# Designing a nanobody against a DUF3846 protein

The target is a DUF3846 domain-containing protein from Clostridium perfringens, and the sequence used here may represent just one domain of it.

Target sequence: MRVLIKKVDKEIEEAQIVNSLEVLQGIVGGYIEFYPFVNDIFFILNEEGKLRGLSPNFSIASRNGMVEEIVGDVIIVKSDGEDITDLTDEDVEIVKEYFK

Its binding site spans several strands and the neighbouring loops and helices, mixing hydrophobic side chains with many acidic ones. The binder is a 125-residue nanobody with three variable loops, CDR1, CDR2 and CDR3.

Starting nanobody: QVQLVETGGGLVQTGGSLRLSCKASGRTDSIFVTGWFRQAPGKERDFVAKIYRIMSPTTYADSVKGRFTISRDNASNMVYLLMNNLKPEDTAVYYCAAAEGSSVGRRLVSDYDYWGQGTQVTVSS

Residues are numbered sequentially along each chain, without an antibody numbering scheme. Every structure here, and every gain, loss or neutral result, is a computational estimate rather than a measurement.

Each step mutates the template, meaning the best design so far, and is judged against it. Mutations are always in the nanobody.

## CDR3 and the target's charged surface

Q: Step 1 makes R107->P in CDR3. What follows when proline replaces this arginine?

A: The modelled interface deteriorates sharply. R107 forms salt bridges with target E47 and E48, whereas proline has no lasting contact. Binder K50 also stops packing against target E47, and new contacts from binder T59 and V104 do not compensate. Lost charge pairing is a likely cause, though proline also constrains the backbone. The template stays as it is.

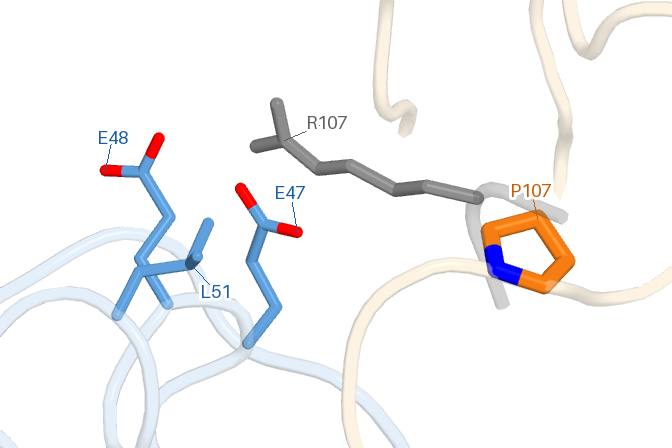
R107->P near target E47, E48 and L51, with the old side chain gray, the new one orange and target residues blue. The close-ups each come from a single predicted structure, whose polar contacts are dashed; the text counts only contacts that most of the models share.

Q: Step 2 tries S103->M, also in CDR3. How does a longer, less polar side chain fare?

A: The modelled interface is essentially unchanged. Serine only grazes target E33, Y35 and E68, and methionine does the same. Its extra length apparently finds nothing to hold, and S103 stays.

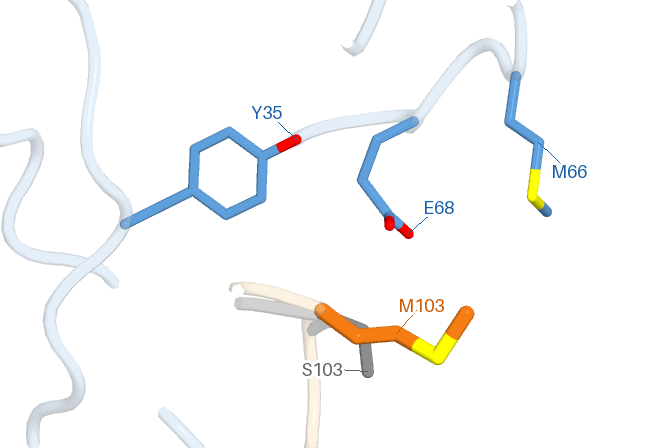
S103->M beside target Y35, M66 and E68.

Q: Step 3 makes R107->G. What happens with a flexible residue that has no side chain?

A: There is a large deterioration in the modelled interface. The bridges to target E47 and E48 vanish, as do those from binder K50 to target E33 and binder R53 to target E82. Since flexible glycine and rigid proline both do badly, the missing arginine is the simplest explanation. R107 is retained.

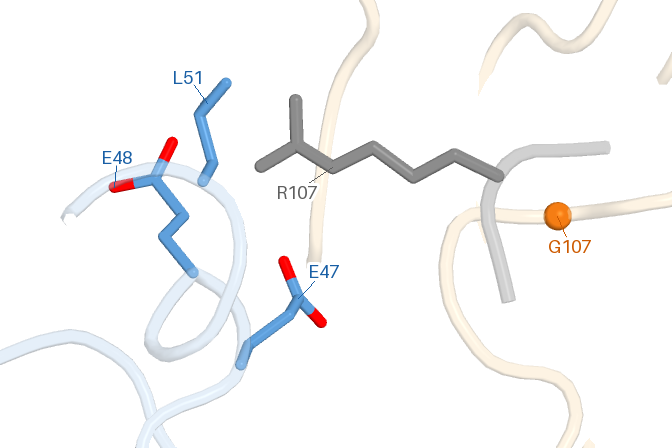
R107->G near target E47, E48 and L51.

## CDR2, the central strands and the E82 loop

Q: Step 4 combines Y52->D and I54->L in CDR2. What does the pair do?

A: The modelled interface deteriorates. Y52 lies against target E33 and hydrogen bonds to it, while aspartate makes only glancing contact and brings a negative charge near that glutamate. Leucine keeps the contacts of I54 with target F34, F42, S79 and D83, adding E82 and I84, but binder R53 loses its bridge to target E82. The aspartate is a plausible culprit, although the two effects cannot be separated. Neither mutation is kept.

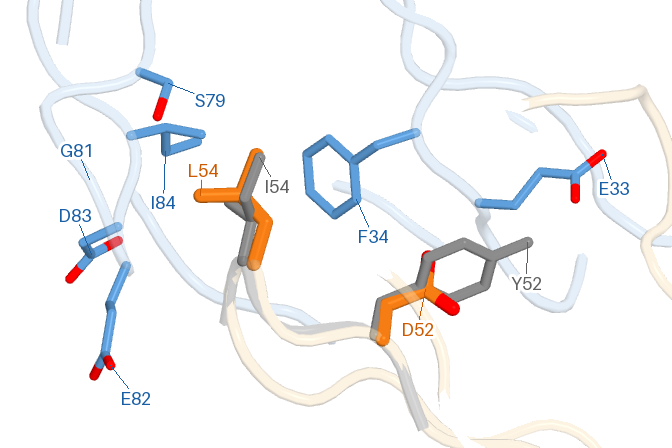
Y52->D and I54->L with target E33, F34, S79 and G81 through I84.

Q: Step 5 lengthens a polar CDR2 residue with T59->Q. What is the result?

A: The modelled interface deteriorates, so threonine stays. T59 rests against target E47, and glutamine reaches both E47 and Y31. Elsewhere, binder R53 gives up its salt bridge with target E82. The longer side chain may shift how the loop sits, offsetting its extra contact.

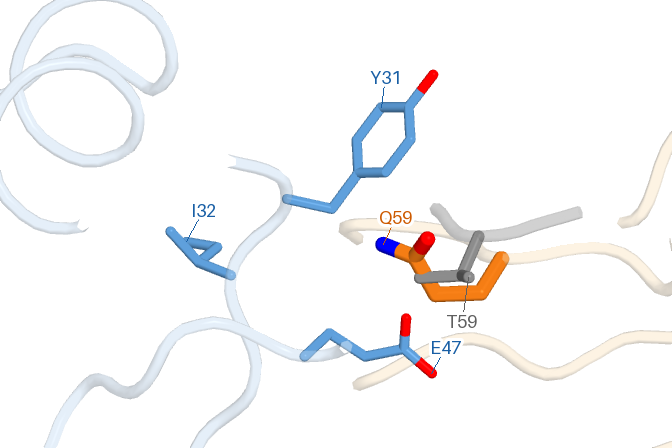
T59->Q beside target Y31, I32 and E47.

Q: Step 6 reverses a charge in CDR2 with K50->E. How does the design respond?

A: The modelled interface deteriorates severely. Binder K50 bridges target E33 and E47, whereas glutamate puts a like charge beside E47. Binder R53 and R72 also lose their bridges to target E82. Turning attraction into repulsion probably unsettles the wider interface, and the template keeps its lysine.

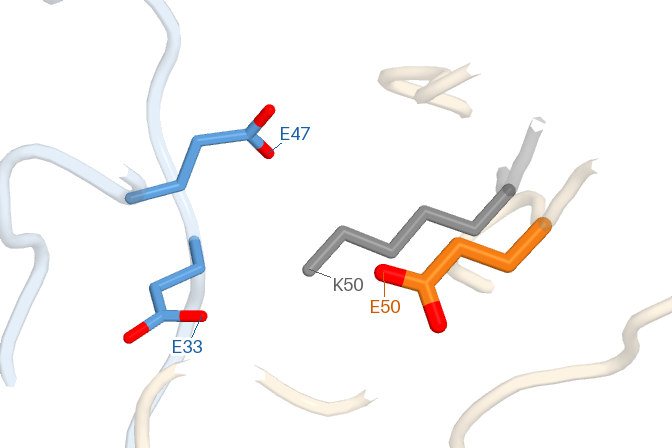
K50->E next to target E33 and E47.

Q: Step 7 pairs I54->V with M55->E in CDR2. What comes of a smaller side chain and a new charge?

A: The modelled interface deteriorates greatly, and no reliable binding arrangement is predicted. In the template, I54 and M55 share target F34, and M55 also touches target S20, L21, L24 and I84 while its backbone hydrogen bonds to that of E82. Glutamate would probably suit this largely hydrophobic patch poorly, and valine would fill less space. The new contacts cannot be read and neither mutation can be singled out, so both are dropped.

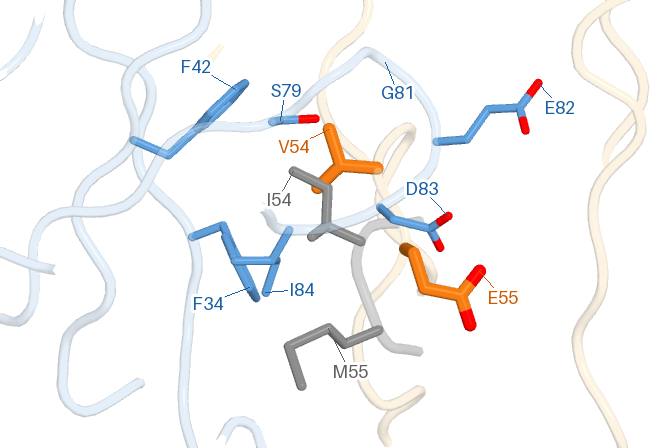
I54->V and M55->E with target F34, F42, S79 and G81 through I84.

## The three loops around target F34 and Y35

Q: Step 8 joins P57->V in CDR2 with S102->G in CDR3. How do they fare together?

A: The modelled interface improves, and both mutations enter the template. Valine covers target I32 and F34, as proline does. Glycine gives up serine's hydrogen bond to the target F34 backbone and only brushes Y35 and P36. Binder V104 gains contact with target L45, while binder M55 loses target S20 and L21. Both mutations allow more backbone freedom, which may help the loops settle, but neither can be credited alone.

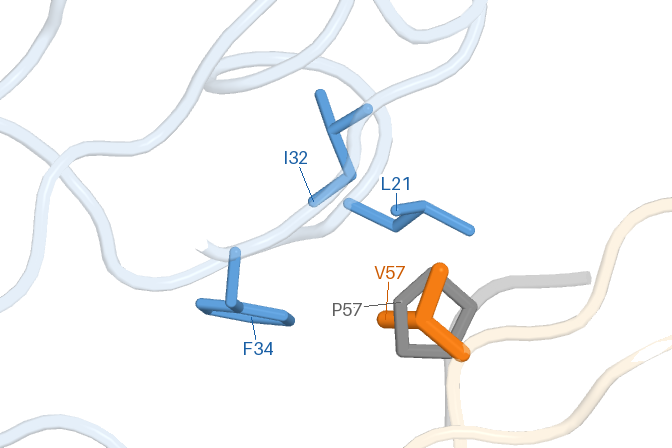
P57->V near target L21, I32 and F34.

Q: Step 9 repeats R107->P in CDR3, now alongside V57 and G102. What does it do in this setting?

A: The modelled interface deteriorates, though less steeply than in step 1. Here R107 bridges only target E47. Proline loses that link, and binder K50 again stops packing against E47. Having one less bridge to lose may explain the smaller penalty. Arginine stays.

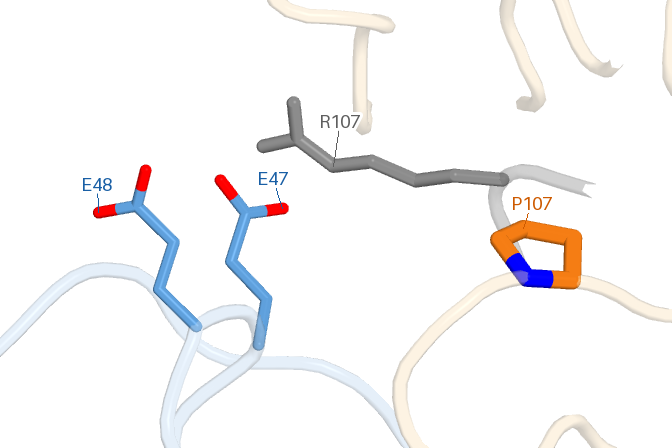
R107->P beside target E47 and E48.

Q: Step 10 puts an aromatic ring into CDR3 with V104->Y. What is the effect?

A: The modelled interface deteriorates. Valine nestles against target Y35, L45, K50 and E68. Tyrosine trades Y35 for I70 and hydrogen bonds to the target V71 backbone. Binder K65 also gains a hydrogen bond to target Y31, and binder R107 a bridge to target E48. These gains do not explain the result, though the compact valine may simply fit better. It remains in the template.

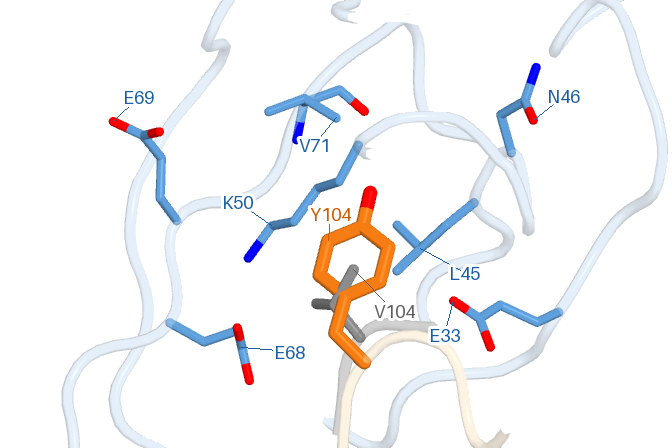
V104->Y among target L45, K50, E68 and V71.

Q: Step 11 takes an aromatic ring out of CDR1 with F32->L. Which way does the design move?

A: The modelled interface improves, and L32 joins V57 and G102 in the template. Phenylalanine touches target F34, P36 and F42, while leucine touches only P36. The contacts alone do not account for the gain. One possibility is that a smaller hydrophobic residue leaves more room for CDR2, whose I54 also meets target F34 and F42.

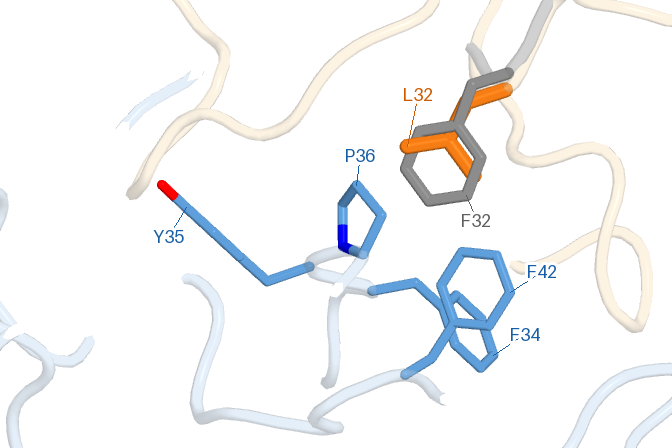
F32->L near target F34, Y35, P36 and F42.

## The R63 edge and the F34 patch

Q: Step 12 makes Y112->V toward the end of CDR3. What does shrinking this residue do?

A: It makes the modelled interface deteriorate. Y112 only skims target R63, and valine has no persistent contact. Farther away, binder V104 gains target I70, but binder M55 loses target D83 and binder R72 its bridge to target E82. Tyrosine may therefore act indirectly, by supporting the shape of CDR3. It is retained.

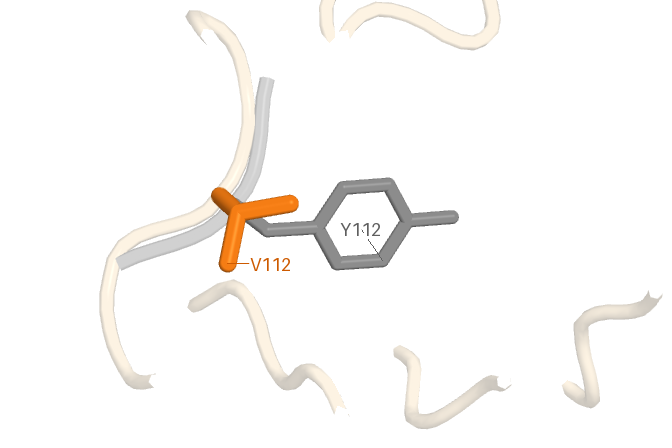
Y112->V, with no target residue close enough to be drawn.

Q: Step 13 tries G101->W in CDR3. What happens when the smallest residue becomes the largest?

A: The modelled interface holds steady. Glycine lies at the fringe of target P36 and R63, and tryptophan settles against R63. There appears to be room for bulk but little reward for it, so G101 stays.

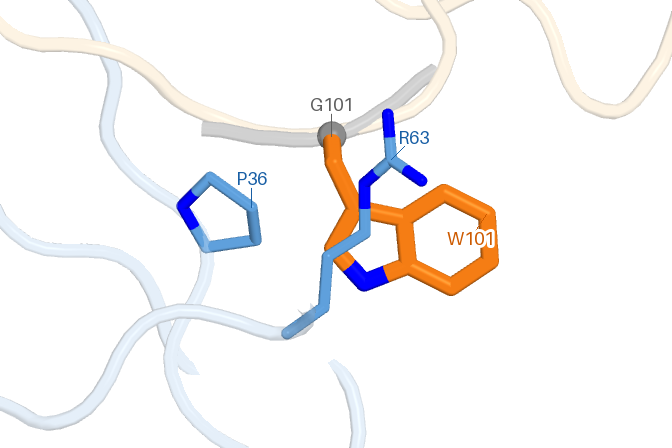
G101->W beside target P36 and R63.

Q: Step 14 enlarges two CDR2 residues with Y52->W and I54->Y. How does that turn out?

A: The modelled interface deteriorates heavily. Tryptophan still lies against target E33 and F34 but lacks the hydrogen bond from Y52 to E33. Tyrosine at 54 keeps target F34, F42 and S79, exchanging D83 for G81 and E82. Binder R53, M55 and R72 each lose a contact with that same target loop. Crowding and the missing hydrogen bond could both contribute, and neither mutation is carried forward.

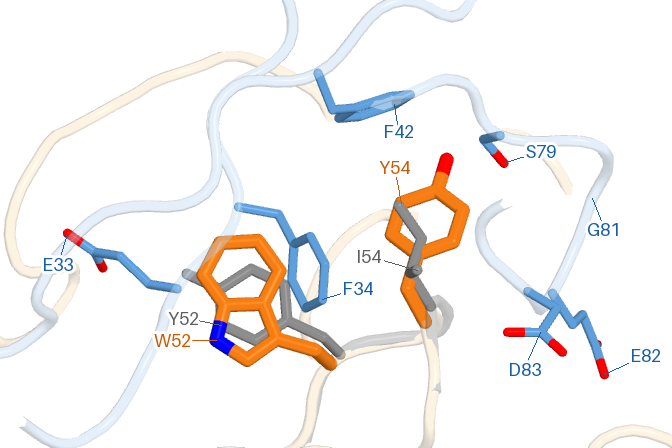
Y52->W and I54->Y with target E33, F34, F42, S79 and G81 through D83.

Q: Step 15 makes D111->E in CDR3. What changes with the same charge on a longer side chain?

A: The modelled interface stays about level. The backbone of D111 hydrogen bonds to target R63, while glutamate makes no regular contact, and binder M55 loses target D83. These contacts seem to contribute little. With no gain, the template keeps D111.

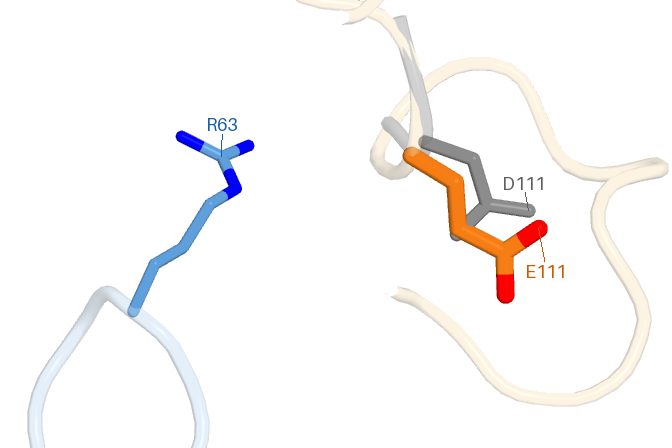
D111->E near target R63.

Q: Step 16 adds a positive charge to CDR3 with G101->K. How is it received?

A: The modelled interface shows no appreciable change. Where glycine hardly reaches target P36 and R63, lysine lies along R63 despite their like charges. Taken with the tryptophan result, this suggests a tolerant position at the rim. Glycine stays.

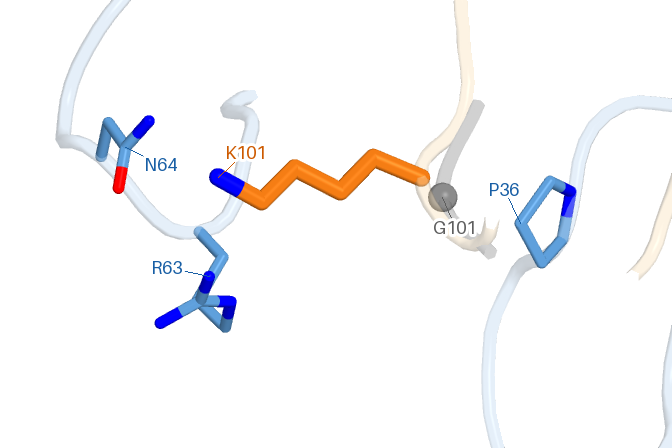
G101->K near target P36, R63 and N64.

Q: Step 17 makes I54->F alone in CDR2. How does phenylalanine compare with isoleucine?

A: The modelled interface deteriorates sharply, and I54 is kept. Phenylalanine preserves the contacts with target F34, F42, S79 and D83 and adds E82 and I84. However, binder M55 loses both its backbone hydrogen bond to target E82 and its contact with D83, and binder R53 loses target G81. The ring probably pushes its neighbours out of position. This single mutation shows that a change at 54 is enough to do harm, though it does not settle the causes in the paired steps.

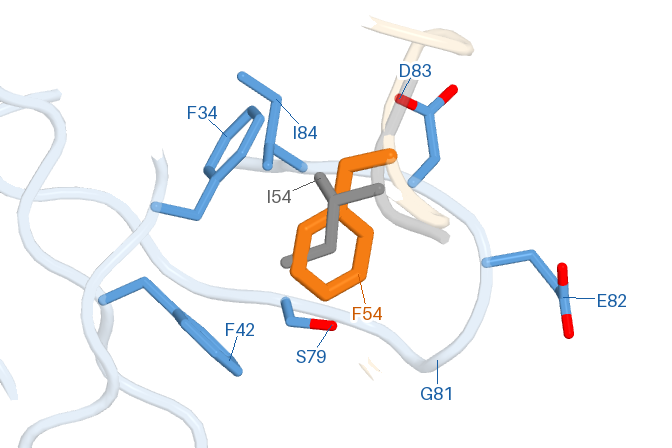
I54->F among target F34, F42, S79 and G81 through I84.

## The whole interface

The best design is the template from step 11, carrying F32->L, P57->V and S102->G. Its modelled interface improves greatly on the starting one and is predicted with confidence.

Final nanobody: QVQLVETGGGLVQTGGSLRLSCKASGRTDSILVTGWFRQAPGKERDFVAKIYRIMSVTTYADSVKGRFTISRDNASNMVYLLMNNLKPEDTAVYYCAAAEGGSVGRRLVSDYDYWGQGTQVTVSS

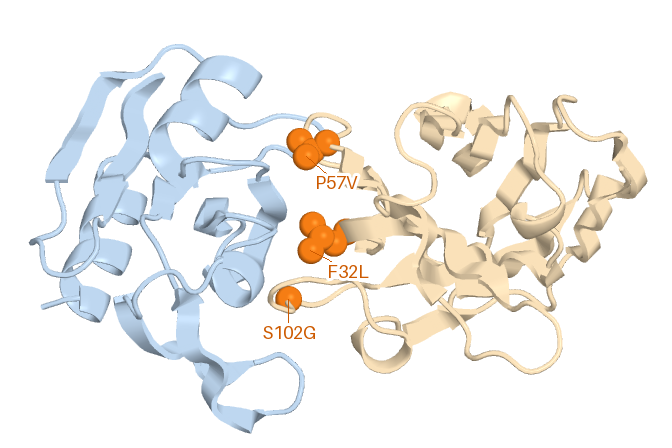
The final complex, with the target pale blue, the binder pale orange and the side chains that differ from the start as orange spheres.

## What this target wants from a binder

The predictions favor positive charge facing the target's acidic residues, with binder K50 bridging E33 and E47, and binder R107 also bridging E47. Binder Y52 adds a hydrogen bond to target E33, and framework residues R72 and N74 hold target E82, although those two are never mutated here.

On the hydrophobic surfaces, the predictions favor nonpolar side chains of moderate size. Binder I54 fits against target F34 and F42, M55 against L24 and I84, and V104 against Y35 and L45. Leucine is preferred to phenylalanine at binder position 32, while V57 and G102 are supported only as a pair. Binder T59 and Y112 do better than their tested replacements, and positions 101, 103 and 111 accept the substitutions tried without benefit.

The models argue against removing the charge at binder position 107, reversing it at 50, or placing aromatic rings at 54 or 104. Acids at 52 and 55 also look unfavorable, though each is tested only alongside another mutation. An added contact is no guarantee of stronger predicted binding, especially when neighbouring residues lose their hold on the target's E82 loop.